# Substitutions in a nanobody against UPF0235 protein MBHS_01059

The target is UPF0235 protein MBHS_01059 from Candidatus Venteria ishoeyi, or possibly one domain of it.

Target sequence: MLLQVQIQPRASRDEIVGEIATEQGPRLKIRITAPPIDGKANAHLRKLLAKIFGIAKTRIHIINGETSRNKRLRICAPKKLPEDIQKE

The site combines strand residues (M1, L3, I16, L28), helical residues (L48, K51, I52, F53, D84, I85) and loops around R13 and L81. The binder is a 126-residue nanobody, numbered sequentially along its chain.

Starting design: QVQLQESGGGLVAAGGSLRLSCAASGNTSRIVIYGWYRQAPGKERELVASIFLGSVTDYADSVKGRFTISRDNAKNTVYLAMASLKPEDTAVYYCAATGTYHSPDDPPVLKVSQYWGQGTQVTVSS

Folding the sequences together gives this model.
Amino acid sequence: MLLQVQIQPRASRDEIVGEIATEQGPRLKIRITAPPIDGKANAHLRKLLAKIFGIAKTRIHIINGETSRNKRLRICAPKKLPEDIQKE
Amino acid sequence: QVQLQESGGGLVAAGGSLRLSCAASGNTSRIVIYGWYRQAPGKERELVASIFLGSVTDYADSVKGRFTISRDNAKNTVYLAMASLKPEDTAVYYCAATGTYHSPDDPPVLKVSQYWGQGTQVTVSS
Repeated sequence: MLLQVQIQPRASRDEIVGEIATEQGPRLKIRITAPPIDGKANAHLRKLLAKIFGIAKTRIHIINGETSRNKRLRICAPKKLPEDIQKE
Repeated sequence: QVQLQESGGGLVAAGGSLRLSCAASGNTSRIVIYGWYRQAPGKERELVASIFLGSVTDYADSVKGRFTISRDNAKNTVYLAMASLKPEDTAVYYCAATGTYHSPDDPPVLKVSQYWGQGTQVTVSS
């Protein structure tokens, strides 16, 4: 699955905002609490998306925009129900 | 709380079509993922299709080109259009949803909840 996002760092809380229109096409706007230092922001984004999709962080790859607020990610969904999705 | 109710299952001949519906009710504004899962007898439950926020879709390889997931936000309903059905598609189909919420902590922590429907049987005869 390919996902195009725009991150907003230093937010007061993590939040999946919704789709926004950009000149490069639609992107999913995501607020994150992490600072705009790309190593920290990228790690936080992967952790957040892993929680939402119920998959290991290793299945989430930033394939474009590692140093940009506009990122493209590959999300490799599991072929069967992930065992780490339980009561959360 | 979110409740999910599937409908549209039944018996269909091979090569036929069905459309499953999943009506969502309750606090649906925080749902970020809808999914269709299926479980055949003696097999593990598997993801068939998912839709993230109404536009980003993903499909199992076994159903690509035959199944389409879609969402009608006005009706809080998710669909699975199934075409070119095969006996191997015989299973109980479950609607699932992933929602987010924030903890009461300071600062708030984003948490997830997962909701499941009761399932609807799809039987494809040869």

Every structure and binding effect described here is computed, not measured. Each variant is made from the best design so far and compared with it.

## T to I at position 98

Binder T98, in CDR3, only grazes target I52. With isoleucine present, predicted binding appears diminished. I98 still hardly reaches I52, so the substitution seems to give up a hydroxyl for no useful packing. It is dropped.

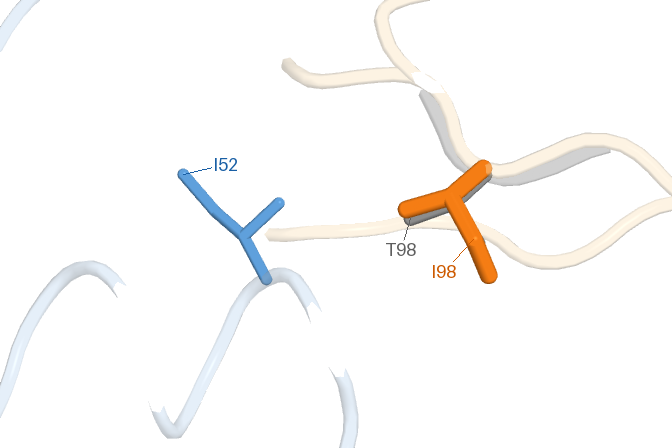
T to I at position 98 near target I52, with the old side chain gray, the new one orange and target residues blue. Throughout, dashed lines are the polar contacts of just the one model drawn; the discussion ignores those that don't recur across predictions.

## V to E at position 56

Binder V56, in CDR2, rests against target M1. Glutamate is predicted to make the binder less potent. E56 leaves M1 and merely brushes target L2 and L3, probably because a carboxylate is a poor partner for these nonpolar side chains. Valine stays.

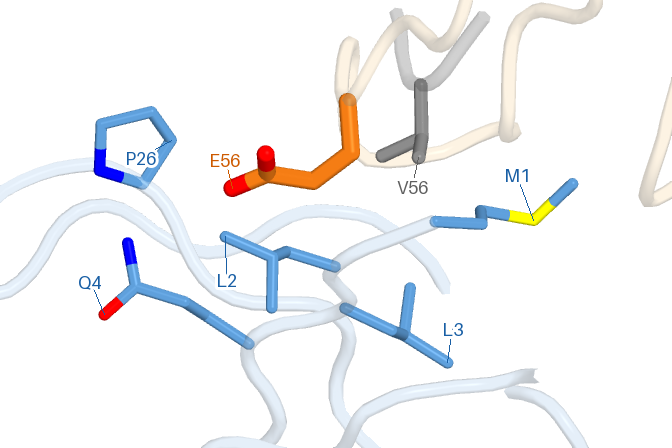
V to E at position 56, with target M1, L2 and L3.

## V to K at position 112

Binder V112, in CDR3, lies against target K51 and I52. Predicted affinity after the substitution is reduced. K112 keeps I52 and hydrogen-bonds to the K51 backbone, but the pose shifts. Binder H102 gains target E15, while binder I33 and Y37 lose target I52 and L81. Those hydrophobic losses probably outweigh the gains, and valine stays.

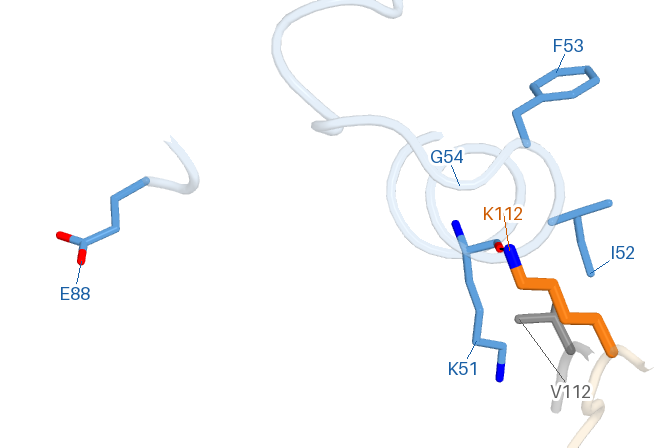
V to K at position 112, with target K51 and I52.

## H to D at position 102

Binder H102, in CDR3, leans on target R13 and hydrogen-bonds to the backbone of target D14. The expected effect of aspartate on affinity is detrimental. D102 forms a salt bridge with R13 but loses both the packing and the hydrogen bond, which apparently matter more than pairing charges. Histidine stays.

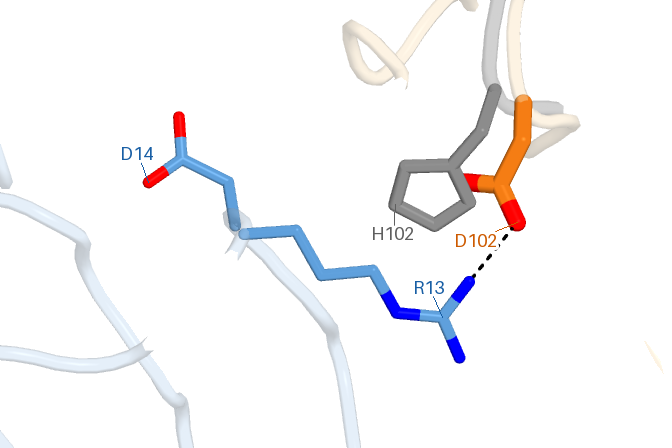
H to D at position 102, with target R13 and D14.

## G to I at position 54

Binder G54, in CDR2, has no steady target contact. Should it become isoleucine, recognition is predicted to improve. I54 makes only glancing contact with target E19, too little to explain the gain, though replacing glycine may stiffen the loop. The substitution is carried forward.

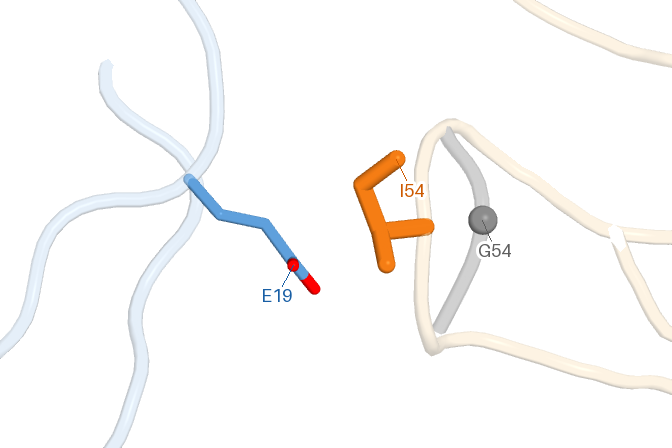
G to I at position 54, with target E19.

## T to R at position 98

Binder T98 still offers only its faint contact with target I52. With arginine present, modelled binding appears enhanced. R98 hydrogen-bonds to the backbone of target K51 and I52, lies against P82 and forms a salt bridge with D84. Binder Q114 also gains target I85. Arginine's long reach and hydrogen-bond donors seem well matched to these backbone carbonyls and the nearby acid. It is carried forward.

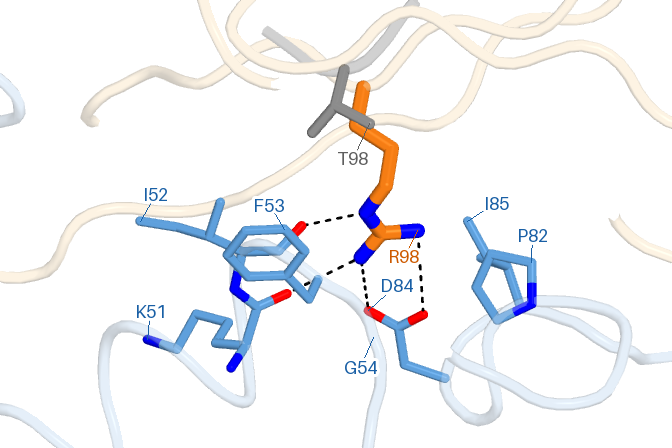
T to R at position 98, with target K51, I52, P82 and D84.

## H to R at position 102

Binder H102 meets target R13 and the D14 backbone. Arginine is predicted to leave the binder about equally potent. R102 preserves both interactions, although it brings a like charge near R13. Elsewhere, binder V56 gains target L3, while binder R98 and L110 lose target P82 and L48. Together with the aspartate variant, this suggests that packing and backbone bonding count for more here than charge. Histidine stays.

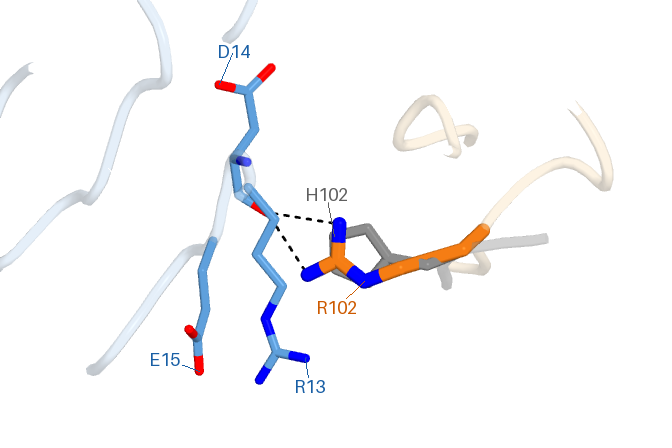
H to R at position 102, with target R13 and D14.

## S to A at position 103

Binder S103, in CDR3, makes no lasting target contact. Predicted affinity after the substitution is essentially unchanged. A103 makes none either, so the hydroxyl seems dispensable. Binder P108 settles against target R13 and the like-charged binder R30 approaches it, with no apparent net effect. Serine stays.

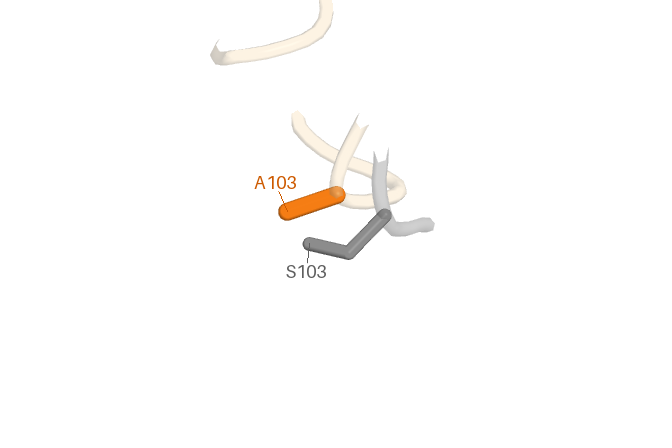
S to A at position 103, with no target residue close enough to draw.

## T to L at position 100

Binder T100, in CDR3, has no consistent contact with the target. The expected effect of leucine on affinity is beneficial. L100 nestles against target I16 and I52, its longer nonpolar side chain apparently covering surface that threonine cannot reach. Binder L110 loses target D14 and binder V112 loses target I52, but the exchange seems worthwhile. Leucine is carried forward.

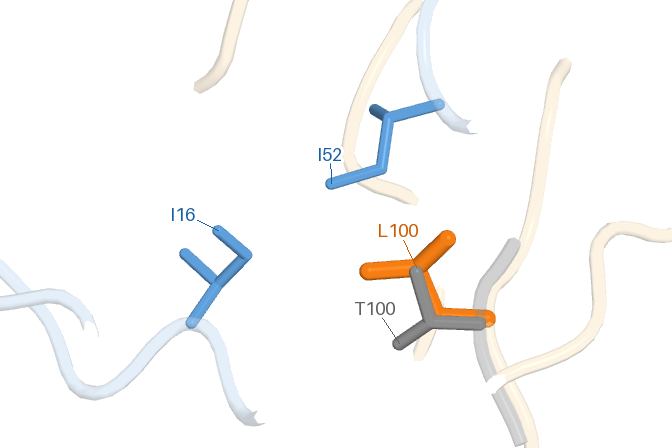
T to L at position 100, with target I16 and I52.

## V to L at position 109

Binder V109, in CDR3, just skims target K51. Should it become leucine, recognition is predicted to deteriorate. L109 gets no better hold on K51. Binder E44 gains a salt bridge with target K80, and binder P108 a backbone hydrogen bond with target D14, so the contacts do not explain the decline. Valine stays.

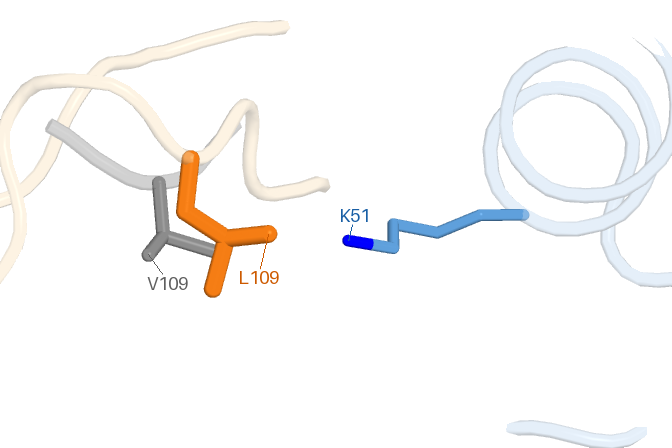
V to L at position 109, with target K51.

## F to R at position 52

Binder F52, in CDR2, sits against target L3, L28 and F53. With arginine present, predicted binding appears greatly diminished. The variant cannot be placed on the target with confidence, so its contacts are unknown. Putting a charge where an aromatic ring covers a hydrophobic cluster is the likely problem. Phenylalanine stays.

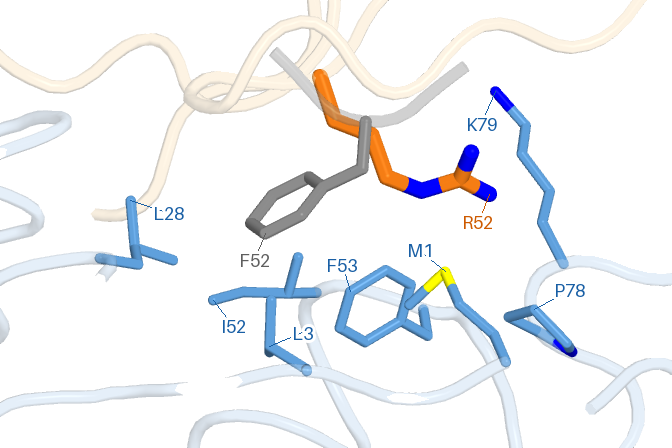
F to R at position 52, with target L3, L28 and F53.

## Y to P at position 59

Binder Y59, in CDR2, has no steady target contact. Proline is predicted to render the binder less potent. P59 does not engage the target either, yet binder L47, R98 and Q114 lose their packing against target K79, P82 and I85, respectively. Tyrosine may support the nanobody's own structure, and it stays.

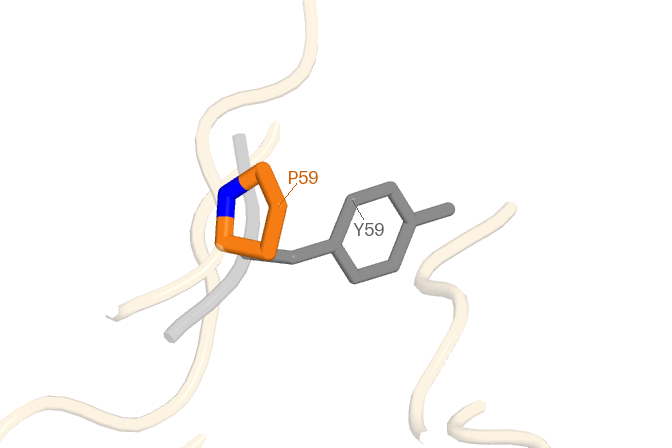
Y to P at position 59, with no target residue close enough to draw.

## Q to L at position 114

Binder Q114, in CDR3, rests on target I85. Computed affinity after the substitution is reduced. L114 keeps that contact, but binder L47 loses target K79 and binder R98 loses target P82. Any benefit of a more hydrophobic partner for I85 seems outweighed by disturbance elsewhere. Glutamine stays.

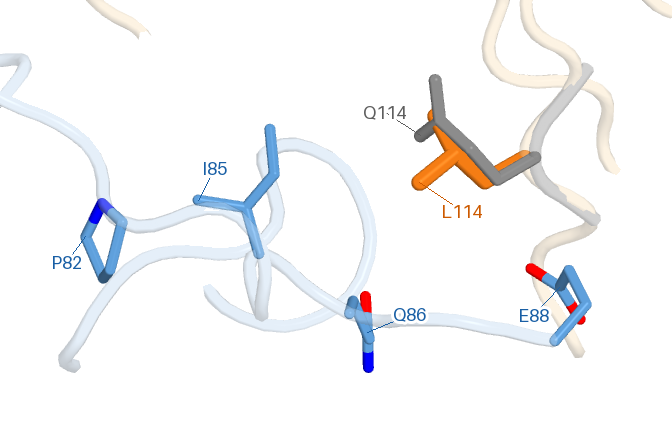
Q to L at position 114, with target P82 and I85.

## R to L at position 98

Binder R98 engages the backbone of target K51 and I52, along with P82 and D84. The expected effect of leucine on affinity is strongly detrimental. L98 retains only P82, and the pose shifts. Binder H102 gains target E15, but binder I33, V112 and Q114 lose target I52, K51 and I85, respectively. Like isoleucine, leucine cannot supply the polar interactions that seem to anchor this region. Arginine stays.

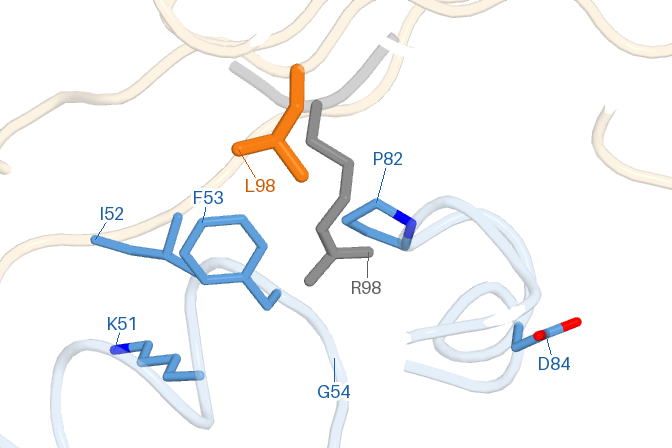
R to L at position 98, with target K51, I52, P82 and D84.

## Y to G at position 59

Binder Y59 remains without a steady target partner. Should it become glycine, recognition is predicted to deteriorate. G59 has no partner either, and binder E44 gains a salt bridge with target K80, so the contacts leave the loss unexplained. A structural role for tyrosine would fit both this and the proline variant. Tyrosine stays.

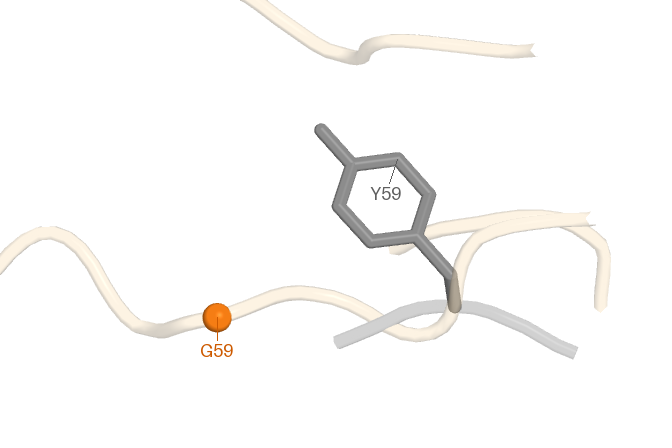
Y to G at position 59, with the old binder laid onto the new pose and no target residue close enough to draw.

## P to G at position 108

Binder P108, in CDR3, lightly brushes target S12 and R13. With glycine present, modelled binding appears diminished. G108 forms a backbone-to-backbone hydrogen bond with target D14, but this may not repay the loss of proline's rigidity in a long loop. Proline stays.

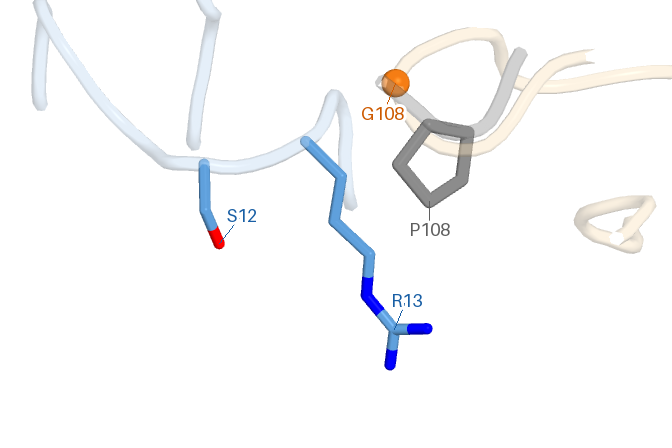
P to G at position 108, with target S12 and R13.

## The resulting design

The best design overall carries G to I at position 54, T to R at position 98 and T to L at position 100. It is predicted to bind far better than the starting design, and its interface is modelled with confidence.

Final design: QVQLQESGGGLVAAGGSLRLSCAASGNTSRIVIYGWYRQAPGKERELVASIFLISVTDYADSVKGRFTISRDNAKNTVYLAMASLKPEDTAVYYCAARGLYHSPDDPPVLKVSQYWGQGTQVTVSS

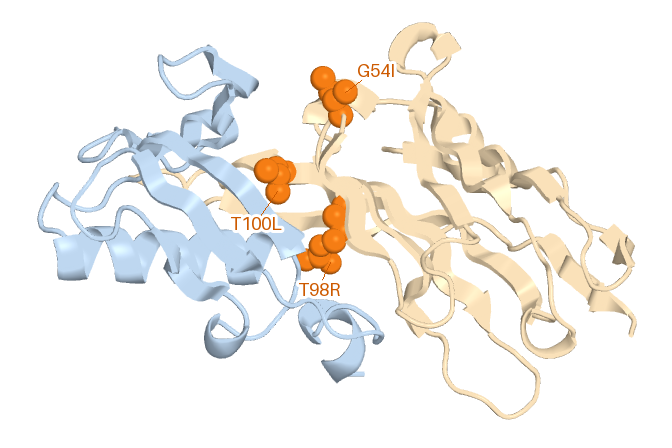
The whole final complex, with the target pale blue, the binder pale orange and side chains that differ from the start as orange spheres.

## What this target wants from a binder

The predictions favor nonpolar coverage of the target's hydrophobic surface: aromatic binder F52 against target L3, L28 and F53, binder L100 against target I16 and I52, and binder V56 against target M1. Binder I33, L53, Y37 and W116 extend that coverage, though their positions are untested.

They also favor specific polar contacts. Binder position 98 does best with arginine, which reaches target D84 and the backbone of K51 and I52. Position 102 accepts histidine or arginine, both of which lean on target R13 and bond to the D14 backbone. Isoleucine is preferred to glycine at binder position 54, for reasons the contacts leave open.

The predictions argue against the charged substitutions tried at binder positions 52, 56 and 112, aspartate at 102, aliphatic residues at 98, and leucine at 109 or 114. They also favor keeping binder Y59 and P108, which may matter through shape more than contact. A new salt bridge or hydrogen bond is not enough if existing packing or loop structure is lost to make it.